# Minibinder substitutions against a PIN domain-containing protein

The target is a PIN domain-containing protein from Candidatus Thermoplasmatota.

Target sequence: MELVIDANILFSALIKKGVTRELMLNDELNLFTPEYIIDEFFEHISEIENKIHSRKYPLVNVLEELLTESKLSIVPLDDIRPYIAEARKISPDLDDALYFAAALKLKCGIWSNDKKLKNQKYVDVYTTYDLIKML

Starting binder sequence: MRSEEEKFRRAKRLIGALARRMLERVRRAGGEEAVRRLERLLEEIEESRDLRELKRIFREFLSVVNAYNEAMRRRRRARRRR

Predicted complex (target, then binder):
């Protein structure tokens, strides 16, 4: 099953052990995220580290685990750029257009807990709860 | 302390540590091409001077890791071909 993830899904998996991290490590999921997630990560790096309580769960440990054990791939901006105009027409929010553009390119759904993304008919949107019921 | 400067210091420390860990892992597995690329990237991280440079380096780092992981998945599938 192929899914585009948003930044909040990634950050949830980084911040604490839980269902989100377990699902990201599930072998049945092939995960994708737009290259712009790198900018989001660097913008929020201090907040992420502060929430982890660095002495107990160092961020570097979680990043290493996700990079080696998950099937997460970064989608280059150039690959999704041809789909941005279409994505803007269906995206409820311009900030989310890159996730829709990636999903259109890959012909797959989006994993997001932002239920506003379901307010369109062109791309399937799965919450964490939806995924738990399916797997 | 400036927010941008603190982000850079945290990011450099984190990405440097991650790159060293990944380099050690790849060396143990025998990924010669990935070792050379990660060694170069680690040098670039250490010499980086701002967030913009570090973001560009990290983008390349993730590309190297993705290619390495894909190659390792192919090798595991080939070994199971009996």
């Amino acid at each position: 099953m192929e899914l585009v993830i948003d930044a909040n899904i990634l950050f949830s998996a980084l911040i604490k052990k839980g269902v989100t991290r377990e699902l990201m490590l599930n072998d049945e999921l092939n995960l994708f995220t737009p290259e712009y997630i790198i900018d989001e990560f660097f913008e929020h790096i201090s907040e992420i580290e502060n929430k982890i309580h660095s002495r107990k769960y160092p961020l570097v440990n979680v990043l290493e685990e996700l990079l080696t054990e998950s099937k997460l791939s970064i989608v280059p901006l150039d690959d999704i750029r041809p789909y941005i105009a279409e994505a803007r027409k269906i995206s409820p929010d311009l900030d989310d257009a890159l996730y829709f553009a990636a999903a259109l390119k890959l012909k797959c759904g989006i994993w997001s807990n932002d239920k506003k993304l379901k307010n369109q008919k062109y791309v399937d949107v799965y919450t964490t709860y939806d995924l738990i019921k399916m797997l | 302390m400036r927010s941008e400067e603190e982000k850079f210091r945290r990011a450099k420390r984190l990405i440097g540590a991650l790159a060293r860990r990944m380099l050690e892992r790849v060396r143990r597995a025998g990924g010669e091409e990935a070792v050379r690329r990660l060694e170069r990237l680690l040098e670039e991280i250490e010499e980086s001077r701002d967030l913009r440079e570090l973001k560009r380096i990290f983008r390349e780092f993730l590309s190297v890791v993705n290619a390495y992981n894909e190659a390792m998945r192919r090798r595991r599938r080939a070994r199971r071909r009996r």

All structures and binding effects described here were predicted, and none was measured.

## 1. E6Q/R59H

Binder E6 grazed target S46, while binder R59 lay against target E35 and I38 and formed a salt bridge with E35. The mutant was about as likely to bind as the start, by the model, so the start remained the running best. Q6 had no lasting contact. H59 kept both neighbors and hydrogen-bonded to E35, suggesting that the salt bridge was dispensable.

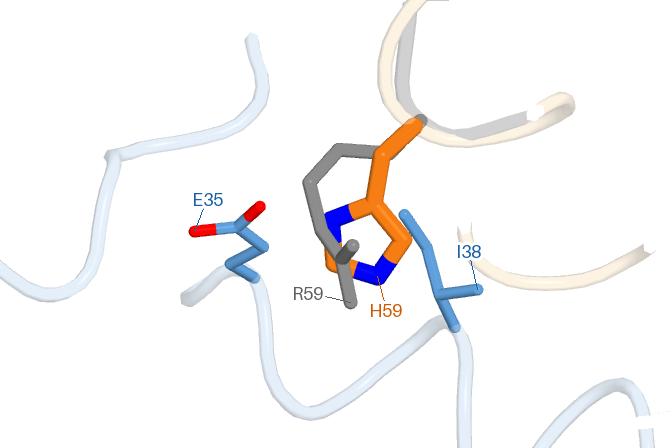
R59H beside target E35 and I38, with the old side chain gray, the new one orange and target residues blue. In every panel, a dashed line is a polar contact in that particular model; the text follows the consensus of the predictions, so the two can differ.

## 2. R21P/L54M/K55R/R59Y

Binder R21 touched target V60, hydrogen-bonded to N61 and paired with E64. L54 and K55 met target F42, K55 also paired with D39, and R59 met E35 and I38. By the model, this mutant was far less likely to bind and was dropped. It had no reliable placement on the target. Proline is a plausible culprit, since it disrupts helices and cannot supply arginine's polar contacts.

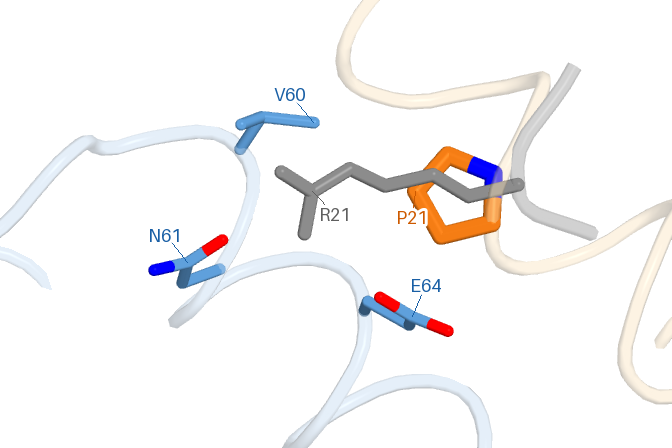
R21P near target V60, N61 and E64, with the mutant laid onto the earlier design's pose.

## 3. I15V/A29V

In the binder's first helix, I15 rested on target F42, and A29 had no regular partner. The model rated the pair more likely to bind, making it the running best. V15 still met F42, and V29 stayed off the target. Binder V65 gained target L67, while binder L18, M22 and L51 lost some packing. The smaller valine may have let the helices settle differently, but the contacts did not clearly explain the gain.

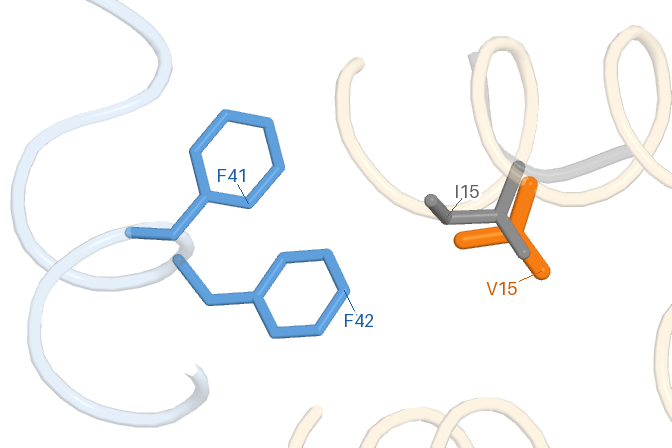
I15V beside target F41 and F42.

## 4. R25L/N66F

Binder R25 formed a salt bridge with target E64 and leaned on T68; N66, in the third helix, brushed target L72. Binding became much less likely, by the model, and neither substitution was kept. The complex could not be modelled with confidence. Leucine may have cost a useful charge pair, or phenylalanine may have crowded the target's strand.

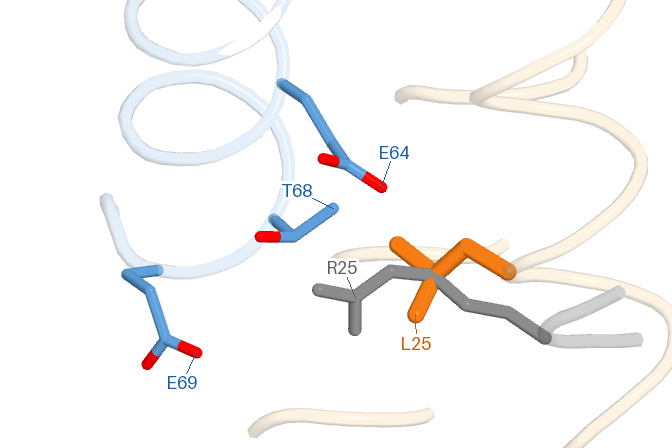
R25L near target E64, T68 and E69.

## 5. M22V/F61Y

Binder M22 and F61 made only glancing contact, with target T68 and L67 respectively. The mutant was far less likely to bind than the running best, by the model, and was set aside. V22 sat against T68, Y61 left the interface, and binder K7 lost its packing against target E43 and I45. These shifts hardly explained so large a drop. Valine's weak helix preference or a buried tyrosine hydroxyl might have unsettled the binder itself.

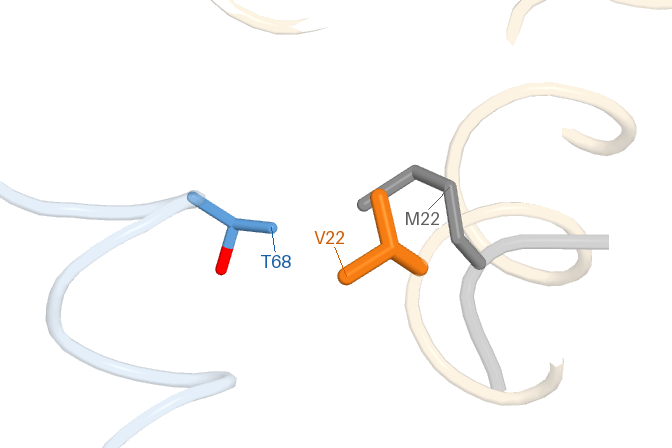
M22V beside target T68.

## 6. A11G/R59F/S63L/N69M

Binder A11 touched target F42, and R59 formed salt bridges with target E35 and D39. S63 had no stable partner, and N69 hydrogen-bonded to the backbone of target L67. The model judged this mutant more likely to bind, and it became the running best.

F59 spread across target E35, I38, I74 and P76, binder L63 reached I74, and M69 met T68. G11 only skimmed target F42 and I45, while binder L18, M22 and L51 recovered their lost packing. Covering the nonpolar patch around target I74 probably outweighed the lost polar bonds, although no substitution was tested alone.

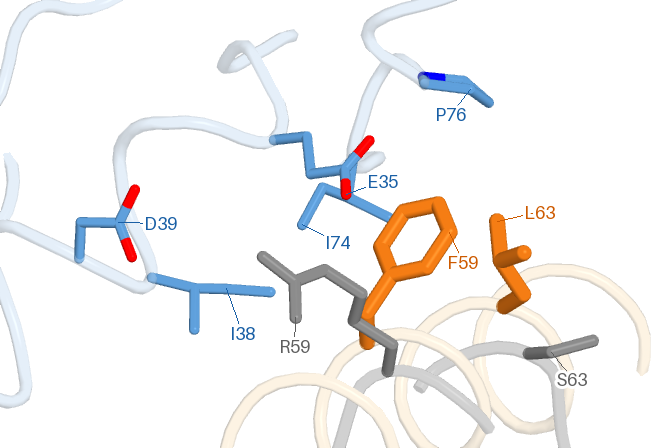
R59F and S63L near target E35, I38, D39, I74 and P76.

## 7. R25T/R73I

Binder R25 paired with target E64 and touched T68, while R73 hydrogen-bonded to the backbone of target S70 and lay along K71. Replacing both made binding less likely, by the model, so the running best stood. T25 and I73 only grazed the target, and binder V65 lost target L67. The shorter, uncharged side chains apparently could not replace the arginines' polar contacts.

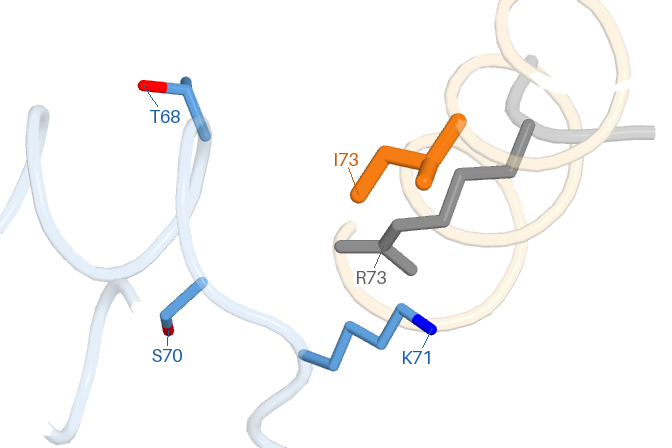
R73I near target T68, S70 and K71.

## 8. R10I/R21H/F58Y/L63Q

Binder R10 touched target I45, hydrogen-bonded to S46 and paired with E49, while R21 engaged target V60, N61 and E64. Binder F58 covered target I38 and F42, and binder L63 met I74. This combination was much less likely to bind, by the model, and was discarded. No dependable arrangement emerged. Removing salt-bridging arginines while adding polar groups to nonpolar contacts could have harmed both kinds of interaction.

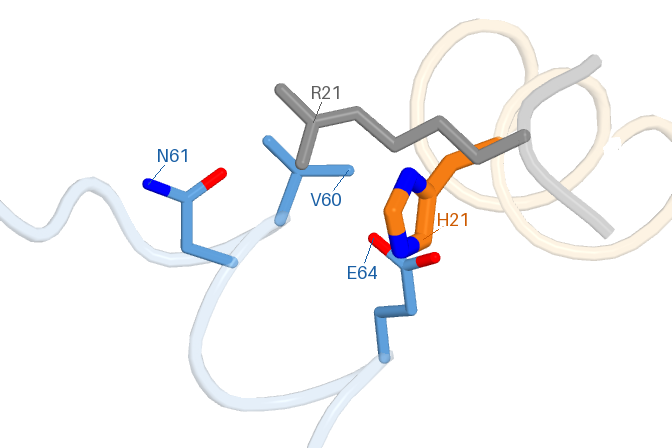
R21H near target V60, N61 and E64, with the mutant laid onto the earlier design's pose.

## 9. K7I/L54E/F61T/L63N

Binder K7 paired with target E43 and touched I45. Binder L54, F61 and L63 met target F42, L67 (lightly) and I74 respectively. The model found the mutant less likely to bind, and it was not kept. I7 lay against F42 and I45 without a salt bridge, E54 remained on F42, and T61 and N63 lost touch with the target. A carboxylate beside the aromatic ring and reduced cover for I74 may both have counted against it.

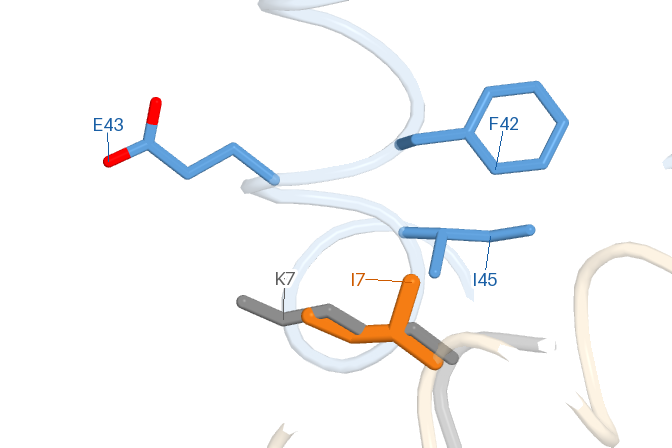
K7I beside target F42, E43 and I45.

## 10. R13L/A17S/L51Y/R73L

Binder R13 paired with target E49, A17 brushed V60, L51 touched F42, and R73 engaged S70 and K71. The modelled likelihood of binding fell sharply, leaving the running best unchanged. L13 lost its partner, S17 still brushed V60, and L73 kept only K71. Y51 stayed on F42 and hydrogen-bonded to the backbone of target F42 and E43, but binder L54 lost F42 and F58 lost I38. The new bonds seemingly could not offset the lost packing and arginine contacts.

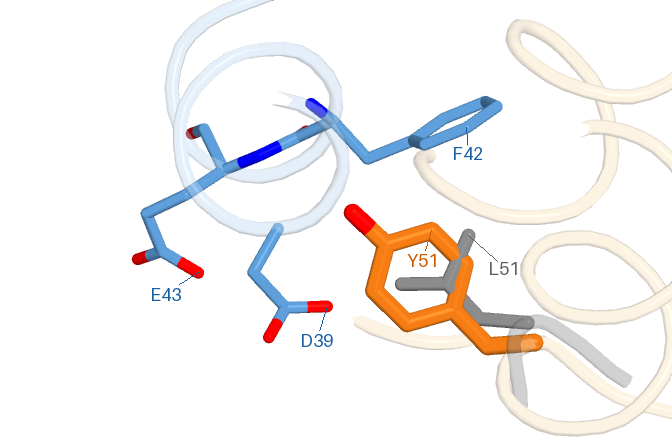
L51Y beside target D39, F42 and E43.

## 11. L14I/R21Q/L51F/R73E

Binder L14 nestled among target F41, L59, V60 and L63. R21 engaged target V60, N61 and E64, L51 met F42, and R73 met S70 and K71. By the model, the mutant was less likely to bind, and it was passed over. I14 touched only target I45 and L59, suggesting that branching near the backbone suited this pocket poorly. Q21 hydrogen-bonded to N61 and E64 but offered no charge, F51 kept F42, and E73 disengaged.

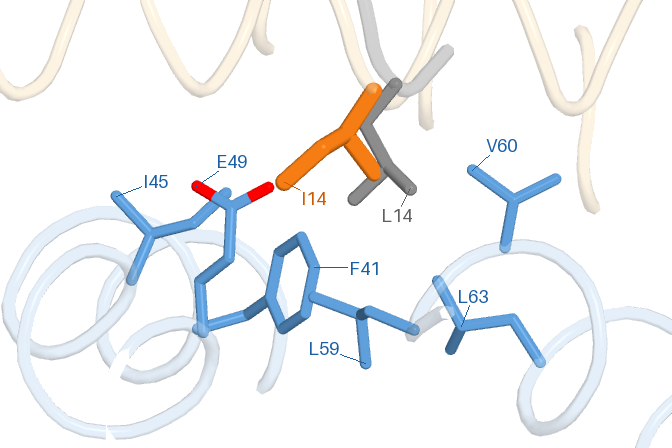
L14I among target F41, I45, E49, L59, V60 and L63.

## 12. L14F/M22V/F58Y/R73M

Binder L14 occupied the pocket beside target F41, M22 touched target T68, F58 covered I38 and F42, and R73 reached S70 and K71. The model made this mutant far less likely to bind, and the running best held. Its placement was uncertain. Phenylalanine may have overfilled the pocket, but M22V and F58Y had each already appeared in a strongly disfavored mutant.

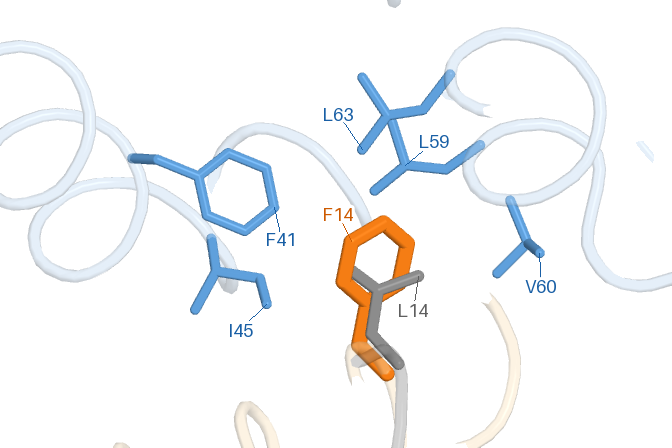
L14F near target F41, I45, L59, V60 and L63.

## 13. R10L/F58D/F59H/L63D

Binder R10 engaged target I45, S46 and E49, while binder F58, F59 and L63 together covered target E35, I38, F42, I74 and P76. Binding was much less likely, by the model, and all four substitutions were rejected. No trustworthy complex was predicted. The aspartates would have put negative charge on a greasy patch with acidic neighbors, while leucine could not pair with E49.

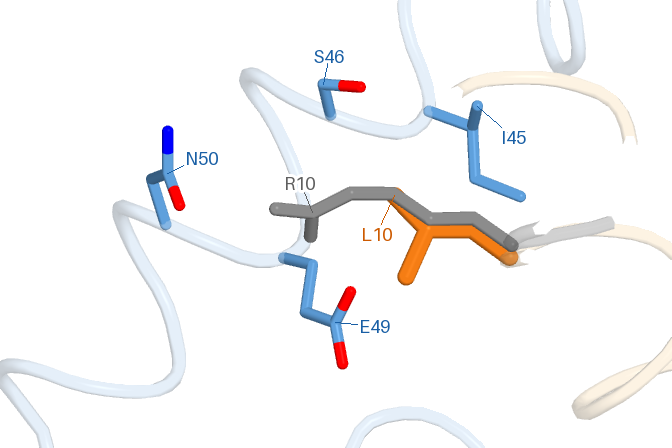
R10L near target I45, S46, E49 and N50.

## 14. M72V/R77A

Binder M72 and R77, late in the third helix, had no persistent target contacts. The mutant was roughly as likely to bind, by the model, and the running best was retained. V72 and A77 also stayed clear of the target, which probably explained the tolerance.

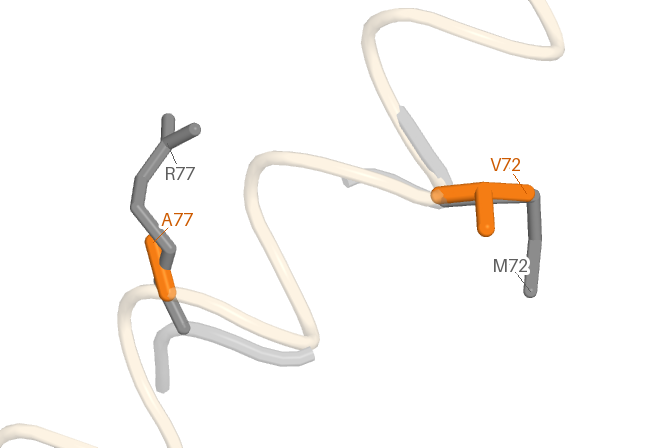
M72V and R77A, with no target residue close enough to be drawn.

## 15. V15I/A17S/L18V/K55F

Binder V15 touched target F42, A17 skimmed V60, and L18 lay across target V60, L63, E64 and L67. K55 met target I38 and F42 and paired with D39. The model rated this mutant far less likely to bind, so it was abandoned. It gave no convincing docked structure. Since the start had accommodated I15, the shortened side chain at 18 and the missing charge at 55 were stronger suspects.

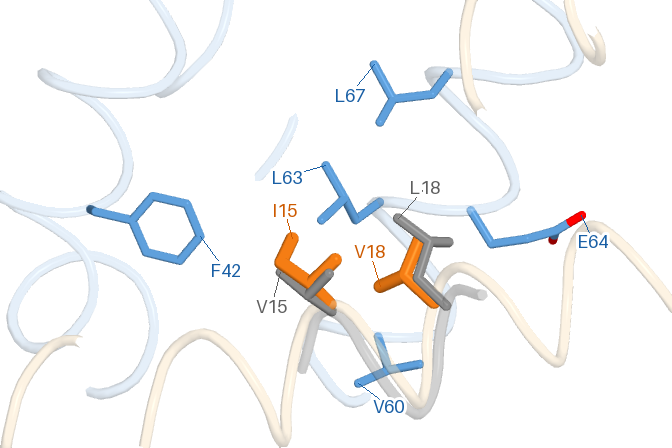
L18V and V15I near target F42, V60, L63, E64 and L67.

## 16. R21S/L51M/F59M/N66V

Binder R21 engaged target V60, N61 and E64, L51 met F42, and F59 spanned E35, I38, I74 and P76. N66 touched target S73 and hydrogen-bonded to the backbone of L72 and I74. The mutant was much less likely to bind, by the model, and was not adopted. M51 kept F42, but M59 no longer reached I74 or P76, and S21 and V66 made only faint contact. Losing polar anchors together with cover over the strand probably drove the decline.

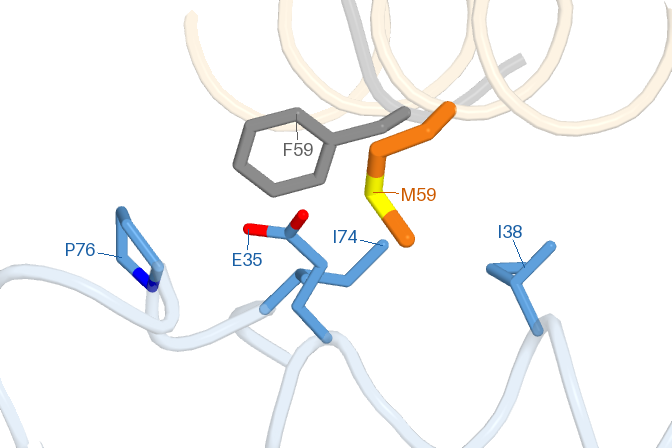
F59M near target E35, I38, I74 and P76.

## The final design and what the predictions favored

Mutant 6 was the overall best, carrying A11G/I15V/A29V/R59F/S63L/N69M. By the model, it was far more likely to bind than the start, and its interface was predicted with confidence.

Final binder sequence: MRSEEEKFRRGKRLVGALARRMLERVRRVGGEEAVRRLERLLEEIEESRDLRELKRIFFEFLLVVNAYMEAMRRRRRARRRR

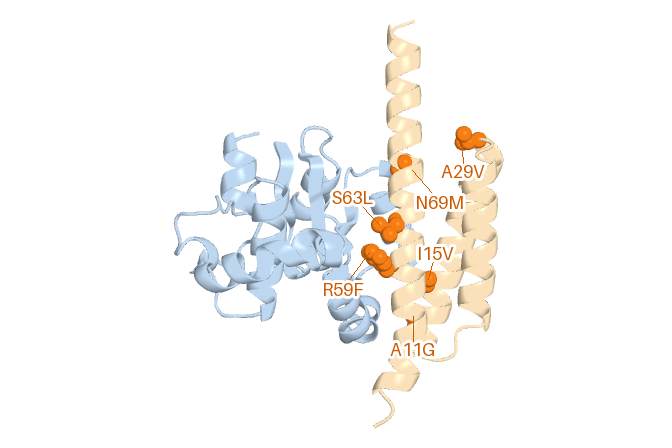
The whole final complex, with the target pale blue, the binder pale orange and side chains that differ from the start shown as orange spheres.

The predictions favored a nonpolar center built from the binder's first and third helices, though every mutant combined substitutions, so individual preferences remain inferences. Leucines at binder 14 and 18 suited the surface formed by target F41, L59, V60, L63 and L67. Binder V15, L51, L54 and F58 surrounded target F42, while binder F59, L62 and L63 covered the patch around target I38, I74 and P76.

Around that center, long basic side chains matched the target's acids: binder K7 with E43, R10 and R13 with E49, R21 and R25 with E64, and K55 with D39. Binder N66 and R73 supplied hydrogen bonds to the target backbone at S70, L72 and I74. Binder 6, 72 and 77 appeared tolerant.

The predictions argued against removing those polar anchors, reshaping the leucines at 14 and 18, placing proline in the first helix, or putting polar or acidic groups at 54, 58 and 63. Position 59 was the exception among the salt bridges: the favored design gave up that charge for an aromatic ring reaching target I74 and P76.